Student: The target is a Tistrella thioesterase, or possibly one domain of it: MTAAPDHLPVQEGIVSMHPFVVRRTARWSDCDPAGVVYAGRFPLYMLDACHLFGEHVLKPALPPGISHRAPGKGIEMEFLSPLWPGDVFDIEIHPGGAGAHTTHLLIAARRADDGRPVFIGRVSSIRVSDEDRTVTMPVPPALCAVLDDQAARSGPLPEILHKLSPATRFAKG

The starting binder is a nanobody: DVQLQESGGGLVQAGGSLRLSCAASGSIESFQSLGWWRQAPGKEREFVARIINLPPIELADSVKGRFTISIDSAENTLALQMNRLKPEDTAVYYCFARDEYRYWGQGTQVTVSS

Backbone model:
Amino acid sequence: MTAAPDHLPVQEGIVSMHPFVVRRTARWSDCDPAGVVYAGRFPLYMLDACHLFGEHVLKPALPPGISHRAPGKGIEMEFLSPLWPGDVFDIEIHPGGAGAHTTHLLIAARRADDGRPVFIGRVSSIRVSDEDRTVTMPVPPALCAVLDDQAARSGPLPEILHKLSPATRFAKG
Amino acid sequence: DVQLQESGGGLVQAGGSLRLSCAASGSIESFQSLGWWRQAPGKEREFVARIINLPPIELADSVKGRFTISIDSAENTLALQMNRLKPEDTAVYYCFARDEYRYWGQGTQVTVSS
């Protein structure tokens, strides 16, 4: 039996709740023939981490009958540096904002060893009717409250994410 | 682009009162949520009070009966009236607003001496 970590083969690990951080290891199966993680994998890493955020931060805090899930509205990303097989990286997620029908998450991924940025992103979701996905619905106030509480407890928004939230004023450290 | 600016912080003796104000560059009534949070040294930022669409007002248990949150439409400000202050209320107080984005003010220091 090798000494490989339990989380390496098929698992991600949550390493912090405030801010929400998921740790992941880049796999050979994610890499192109040159041995570098194919950049097309970065959106999947981000969205997988956002799914964990929904399941571990939002779902437990919401009343029965209020779902944290909503269809995607949009994704913005900037790729900053490569990953190689075996690299360990952290994906940090912050609530970005919420309008009448939309919610947003801000995401920064950094190498776990030296903190070098790998990618940043903004994921937007829109609330729609279960019966007719062309009909928008209000964001539940309870969901907004959970997101606001999470943002406040997560410390200052990393500066690298400020460009994805240009209208946001950030608290002084 | 929205800017929030707190004022009214300072040093006060226990049992005293302060009124914090938060001025917004845009219409304060346009937001989906408005509120106040605070952070003492070495602690997590914690909730104090919020207004999520009129009329729901929520206050943290630790400040109920002592603090009041309100909107002054004429001045375009969010206010926090703090009465019967305790040393435990010492913190930097942040104004908060949310629409499609989150906005935090720069913070104002409140220090309550015994």

Where is the site?

Tutor: It spans target strands carrying Pro95 to Gly97, Thr102, His104, Leu106 and Arg122, a loop from Ala98 to Ala100, and a largely helical region from Pro141 to Ala167. Numbering is sequential along each chain, with no antibody scheme. Every structure and outcome here comes from computation, and none from an assay.

Student: Step 1 is Arg102Tyr, in CDR3. If built, would it be expected to outbind the starting design?

Tutor: Most likely yes, by a wide margin. The start has no reliable pose. Now Tyr102 lies against target Pro95, Gly96, Gly97, Asp148 and Ala151, hydrogen bonding to Asp148 and the backbone of Leu147 and Asp148. Glycines leave a flat surface that plausibly suits a ring better than a flexible, charged arginine. This becomes the current lead.

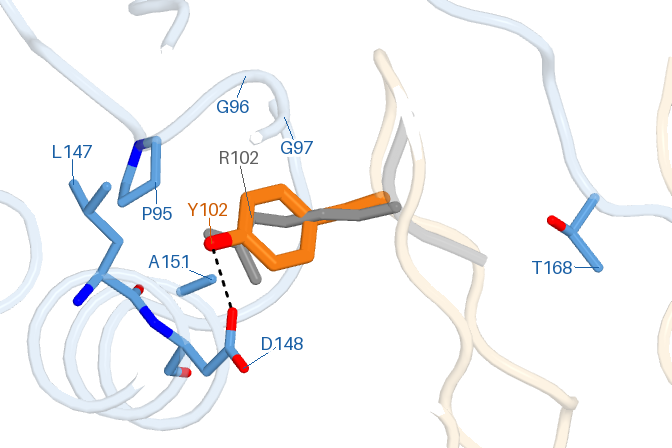
Arg102Tyr beside target Pro95 to Gly97 and Asp148, with the old side chain gray, the new one orange and target residues blue. Dashes in these pictures mark polar contacts in a single prediction; a bond that most other predictions lack is treated as absent in the text.

Student: Would step 2, Arg98Asn in CDR3, strengthen the predicted grip?

Tutor: No, it stays roughly where it was, so the lead stands. Asparagine trades arginine's salt bridge with target Asp148 for a hydrogen bond and loses Cys144, but keeps the bond to Ala98's backbone. Other contacts shuffle, with binder Arg50 gaining a salt bridge to target Asp149. A charge at 98 seems dispensable.

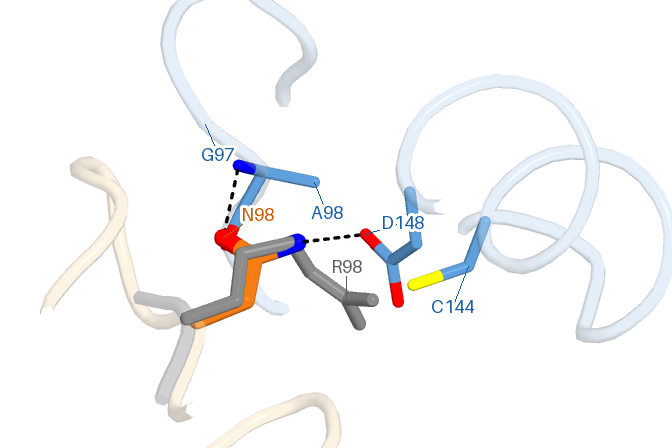
Arg98Asn with target Gly97, Ala98, Cys144 and Asp148.

Student: After step 3, Glu100Asp in CDR3, is modelled binding more or less avid?

Tutor: Apparently neither, and the lead is unchanged. Both acids hydrogen bond to target Thr102 and His104. The shorter one also rests on His104 and bonds to Gly99's backbone, without evident benefit.

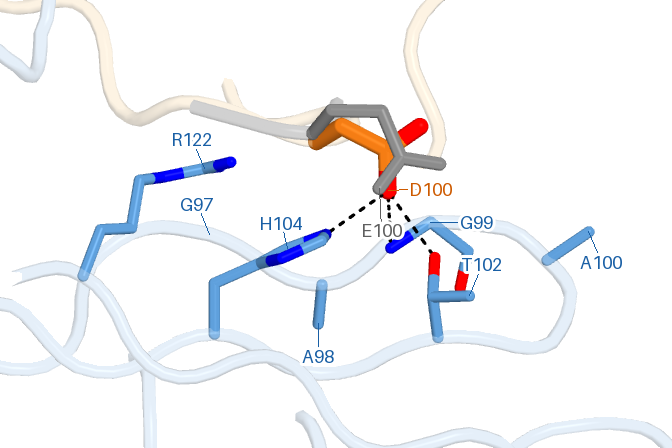
Glu100Asp with target Gly99, Thr102, His104 and Arg122.

Student: Step 4 is Asn53Tyr, in CDR2. Should it beat the current lead at binding?

Tutor: Probably not; it is predicted to fall short, and is dropped. Neither residue touches the target consistently. Elsewhere, binder Glu44 loses a salt bridge to target Arg153 while Arg50 gains one, but the contacts don't explain the decline.

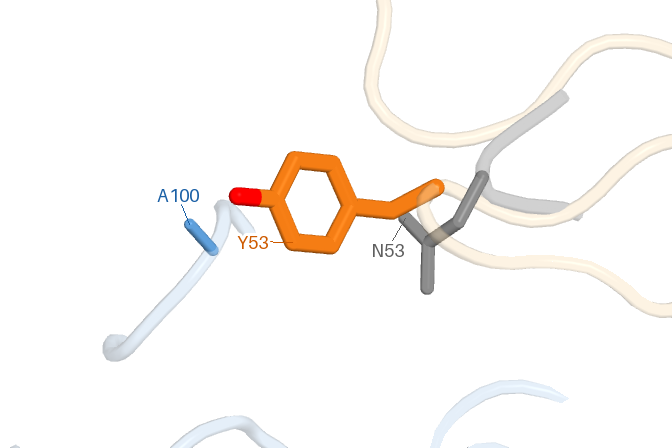
Asn53Tyr with target Ala100.

Student: Would step 5, Gln32Asn/Asp99Lys/Glu100Asp, tighten the computed grip?

Tutor: No, it weakens greatly, and the lead stays. The pose shifts. In CDR1, residue 32 leaves target Gly99 and Ala100, residue 99 loses its backbone bond to target Ala98, and residue 100 gives up its hydrogen bonds to sit against Pro166. Since Glu100Asp alone is neutral, suspicion falls on the other mutations or the combination.

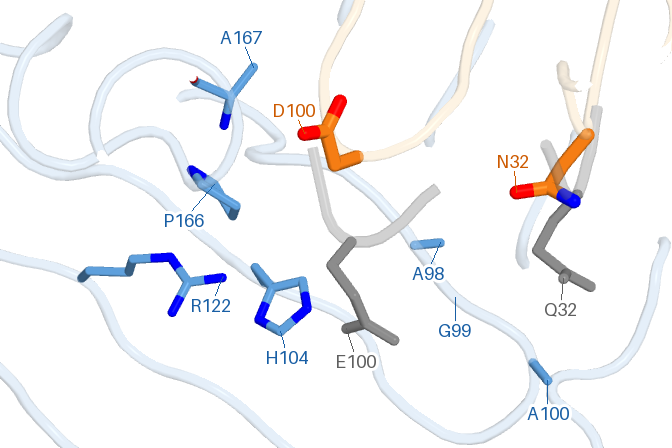
Gln32Asn/Glu100Asp with target Ala98 to Ala100, His104 and Pro166.

Student: After step 6, Phe96Gly/Asp99Trp/Tyr103Gly, all in CDR3, does predicted avidity for the target rise or fall?

Tutor: It falls steeply, it seems, leaving no dependable pose, so we keep the lead. There, Phe96 rests on target Asp148, Asp99 bonds backbone to backbone with Ala98, and Tyr103 only grazes Pro166 and Thr168. Two glycines may loosen the loop while tryptophan crowds it, but their effects can't be separated.

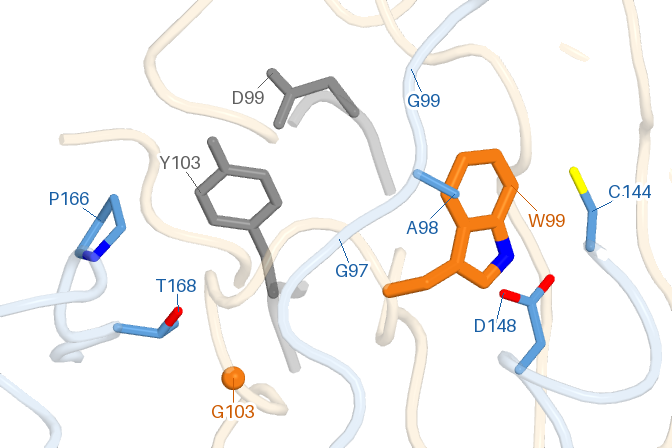
Asp99Trp/Tyr103Gly overlaid on the earlier pose, with target Ala98, Pro166 and Thr168.

Student: If step 7, Tyr101Phe/Tyr102Gly, were built, would it be expected to bind better than the lead?

Tutor: Probably not; it would fall far short, with no trustworthy placement, and is discarded. Tyr101 lies against target Arg122, Ser165 and Pro166, and phenylalanine at least retains a ring. Glycine removes the whole Tyr102 side chain, the likelier culprit given step 1, though it isn't isolated.

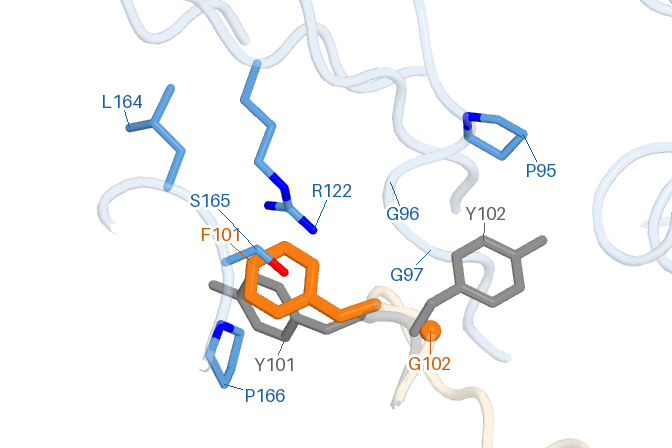
Tyr101Phe/Tyr102Gly overlaid on the earlier pose, with target Pro95 to Gly97, Arg122 and Pro166.

Student: Would step 8, Arg50Lys/Arg98Phe, strengthen the modelled hold?

Tutor: No, it weakens sharply and the pose becomes uncertain, so the lead remains. Arg50, in CDR2, only brushes target Ala145 and Asp148 in the lead. Phenylalanine at 98 cannot hydrogen bond to Asp148 as arginine and asparagine do, which may matter, although lysine could share the blame.

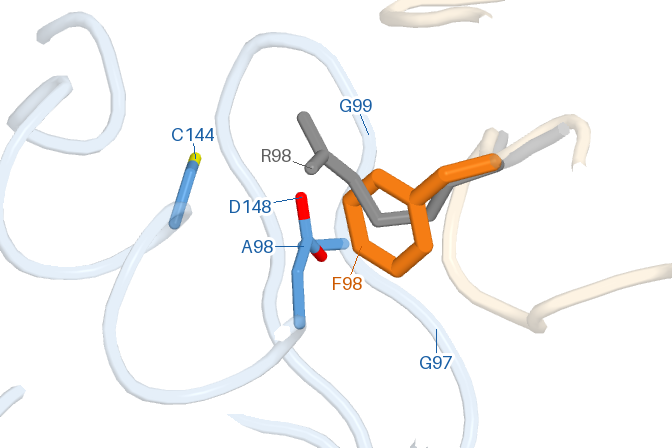
Arg98Phe overlaid on the earlier pose, with target Gly97, Ala98, Cys144 and Asp148.

Student: After step 9, Arg98Asn/Glu100Asp/Tyr101Trp, is binding predicted to be more or less avid?

Tutor: More avid, it seems, and this is the new lead. The pose shifts. Trp101 leaves target Arg122, keeps Ser165 and Pro166, reaches Leu106, Leu157, His162 and Leu164, and makes a backbone bond with Gly96. Asn98 bonds to target Asp148, and Asp100 takes over binder Asp99's backbone bond to Ala98. Binder Ser33 and Arg50 now engage Asp148 and Asp149, respectively. The other two mutations are neutral singly, so a larger ring among leucines is a reasonable explanation, but Trp101 is never tested alone.

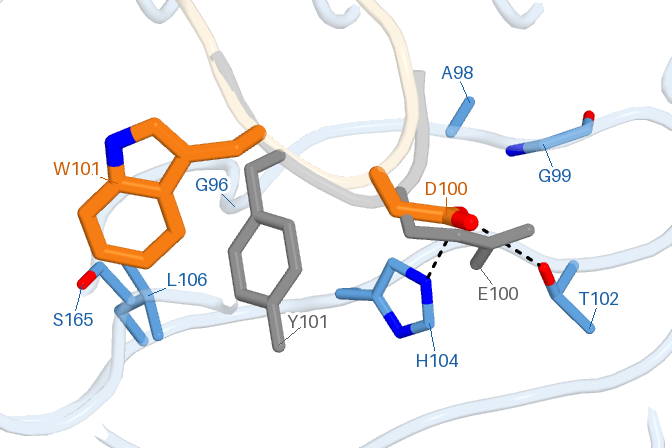
Glu100Asp/Tyr101Trp with target Gly96, Ala98, His104, Leu106 and Ser165.

Student: Step 10 is Arg50Tyr/Tyr103Gly. Is it expected to outbind the current lead?

Tutor: Probably not; it looks far weaker, has no settled pose and is set aside. Arg50 now rests on target Ala145 and pairs with Asp149, a salt bridge tyrosine cannot make. Tyr103 hardly touches target Pro166, but it may support the loop, so either mutation could be responsible.

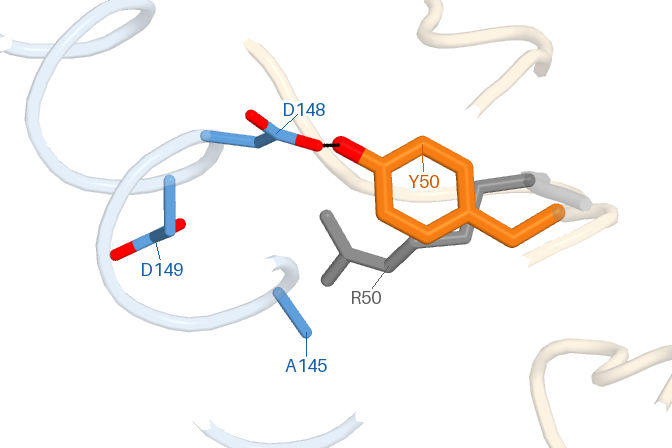
Arg50Tyr with target Ala145, Asp148 and Asp149.

Student: Would step 11, Asn53Tyr on this lead, improve the predicted grip?

Tutor: No, it weakens it, and asparagine stays. Again neither residue makes a lasting target contact. An effect on the shape of CDR2 is conceivable, but the contacts offer no explanation.

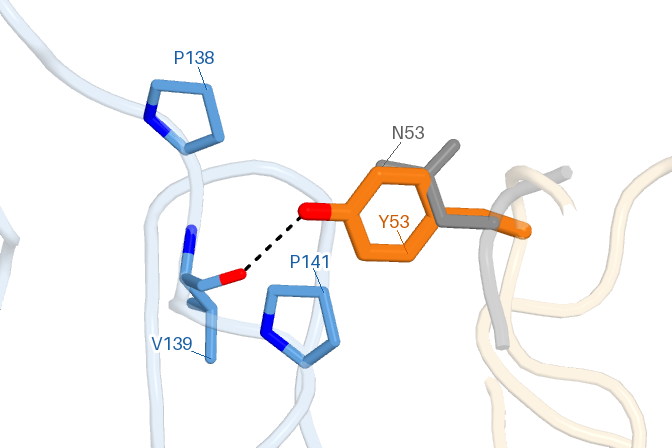
Asn53Tyr with target Pro138, Val139 and Pro141.

Student: After step 12, Arg50Gly/Asn98Asp/Asp100Ile, is computed binding more or less avid?

Tutor: Much less, it seems, with no credible pose, so none is kept. Glycine gives up the salt bridge to target Asp149, aspartate puts a negative charge beside Asp148, and isoleucine's side chain cannot bond to Thr102 or His104. Any of these might contribute.

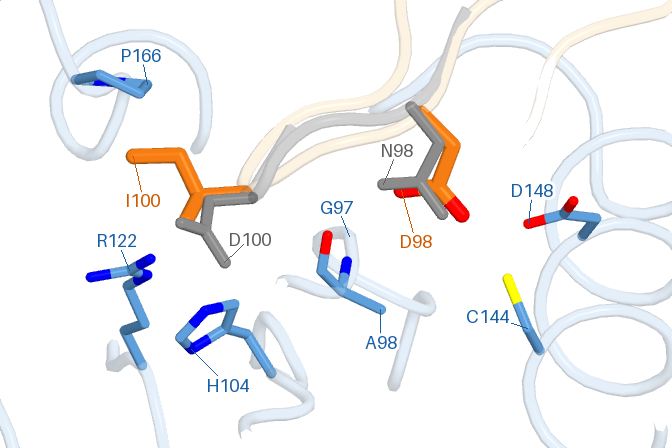
Asn98Asp/Asp100Ile overlaid on the earlier pose, with target Ala98, His104 and Asp148.

Student: Supposing step 13, Ser33Gly/Asn98Asp, were made, would the prediction put its binding ahead of the lead's?

Tutor: No, far behind, without a reliable pose, and the lead holds. Ser33 in CDR1 and Asn98 both hydrogen bond to target Asp148. One mutation removes a hydroxyl and the other turns a donor into an acid, so together they probably trade attraction for repulsion.

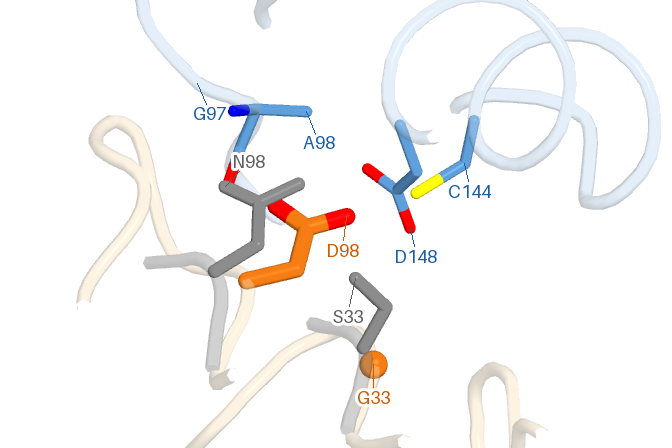
Ser33Gly/Asn98Asp overlaid on the earlier pose, with target Gly97, Ala98 and Asp148.

Student: Would step 14, Ser33Glu/Phe96Met, firm up the modelled grip?

Tutor: No, it weakens drastically and no clear pose emerges, so the lead continues. Both original residues meet target Asp148. Glutamate would bring a like charge close to it, and methionine replaces the ring resting on it with a flexible chain. Their shares of the loss are unknown.

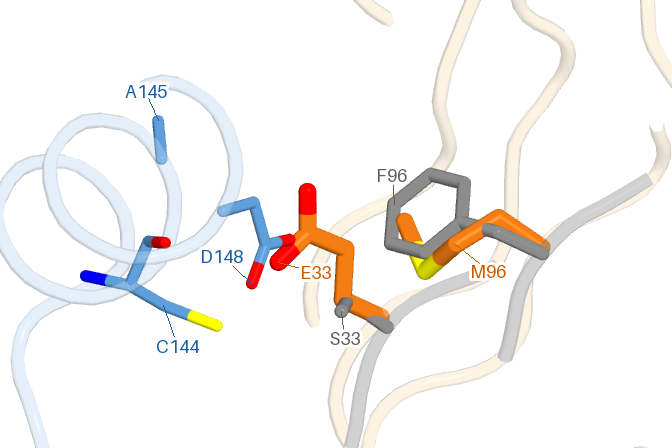
Ser33Glu/Phe96Met overlaid on the earlier pose, with target Cys144, Ala145 and Asp148.

Student: After step 15, Arg50His/Tyr102Lys, is binding expected to be more or less avid?

Tutor: Far less, it seems; the placement is unreliable and both are dropped. Histidine is shorter than arginine and mostly uncharged, a poor partner for target Asp149. Lysine, like the original Arg102, offers charge but no ring to cover target Pro95 to Gly97. Either could account for the result.

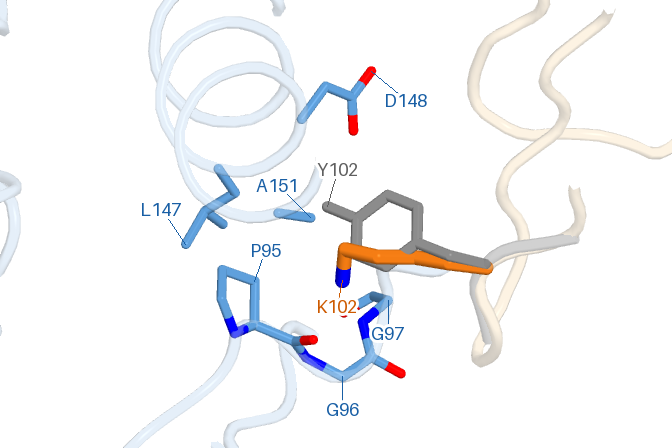
Tyr102Lys overlaid on the earlier pose, with target Pro95 to Gly97, Asp148 and Ala151.

Student: If step 16, Phe96Tyr/Asp100Tyr, were built, would it be predicted to outbind the lead?

Tutor: Most likely yes, and it becomes the current lead. Tyr96 keeps its ring against target Asp148 and adds a hydrogen bond to it. Tyr100 gives up aspartate's bonds to target Gly99, Thr102 and His104, instead lying against Gly99 and His104 and retaining the backbone bond to Ala98. So an acid isn't required there, though neither mutation can claim the gain alone.

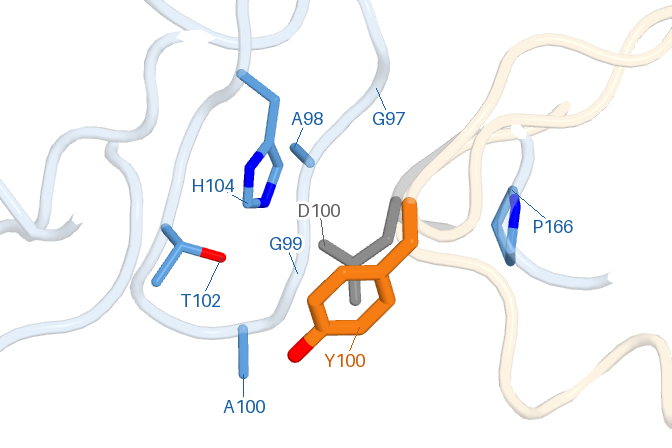
Asp100Tyr with target Ala98, Gly99, Thr102 and His104.

Student: Would step 17, Ile52Ser in CDR2, strengthen the computed grip?

Tutor: No, it weakens it greatly, so isoleucine stays. Ile52 nestles against target Pro141, Cys144 and Ala145, while serine makes no consistent contact. Binder Leu54 picks up Pro141, evidently without compensating. This single mutation suggests the patch needs nonpolar bulk.

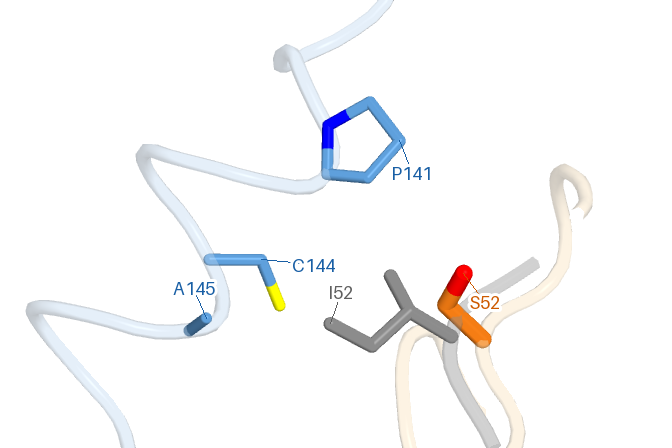
Ile52Ser with target Pro141, Cys144 and Ala145.

Student: After step 18, Arg50Tyr/Tyr102Ala, is predicted binding more or less avid?

Tutor: Much less, it seems, with no convincing pose, and the lead is retained. Tyrosine at 50 forfeits the salt bridge to target Asp149. Alanine at 102 can neither cover target Pro95 to Gly97 nor offer Asp148 a hydroxyl. Both losses plausibly count.

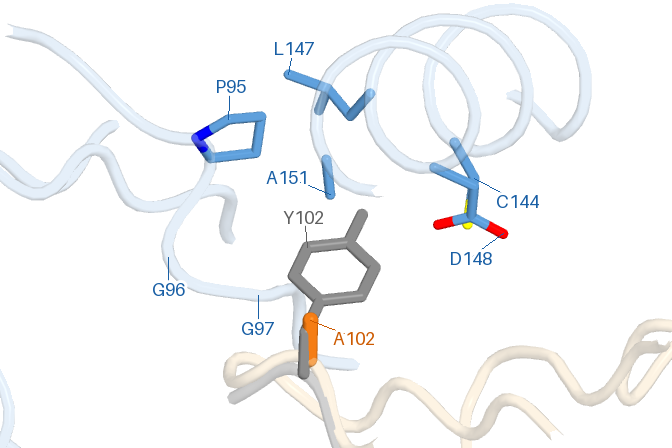
Tyr102Ala overlaid on the earlier pose, with target Pro95 to Gly97, Asp148 and Ala151.

Student: Which design comes out best overall?

Tutor: The lead from step 16, which carries Phe96Tyr/Arg98Asn/Glu100Tyr/Tyr101Trp/Arg102Tyr relative to the start. It has a confidently modelled interface and is predicted to bind far better than the starting design. Its sequence is: DVQLQESGGGLVQAGGSLRLSCAASGSIESFQSLGWWRQAPGKEREFVARIINLPPIELADSVKGRFTISIDSAENTLALQMNRLKPEDTAVYYCYANDYWYYWGQGTQVTVSS

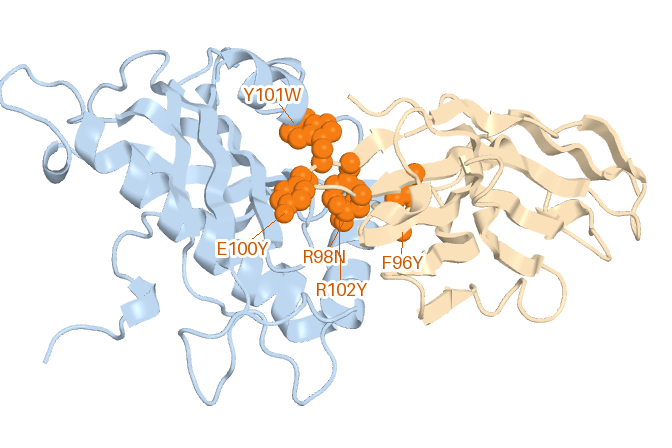
The final complex, with the target pale blue, the binder pale orange and side chains that differ from the start as orange spheres.

Student: So what does this target want from a binder?

Tutor: The predictions favor aromatic side chains in CDR3 and hydrogen bond donors around target Asp148, which meets binder Ser33, Tyr96, Asn98 and Tyr102. The clearest single-mutation evidence supports tyrosine at 102, over the target's glycine-rich strand, and a nonpolar residue such as isoleucine at 52, against Pro141, Cys144 and Ala145. Combined mutations support tryptophan at 101 among the target's leucines, tyrosines at 96 and 100, and arginine at 50 opposite Asp149. Framework Trp37 adds contact with target Asp149, Ala152 and Arg153, though it is never varied.

The predictions disfavor serine at 52 and tyrosine at 53. They also argue against acids at 33 or 98, glycines in place of CDR3 rings, and replacing Arg50, though those warnings rest on mutations made together.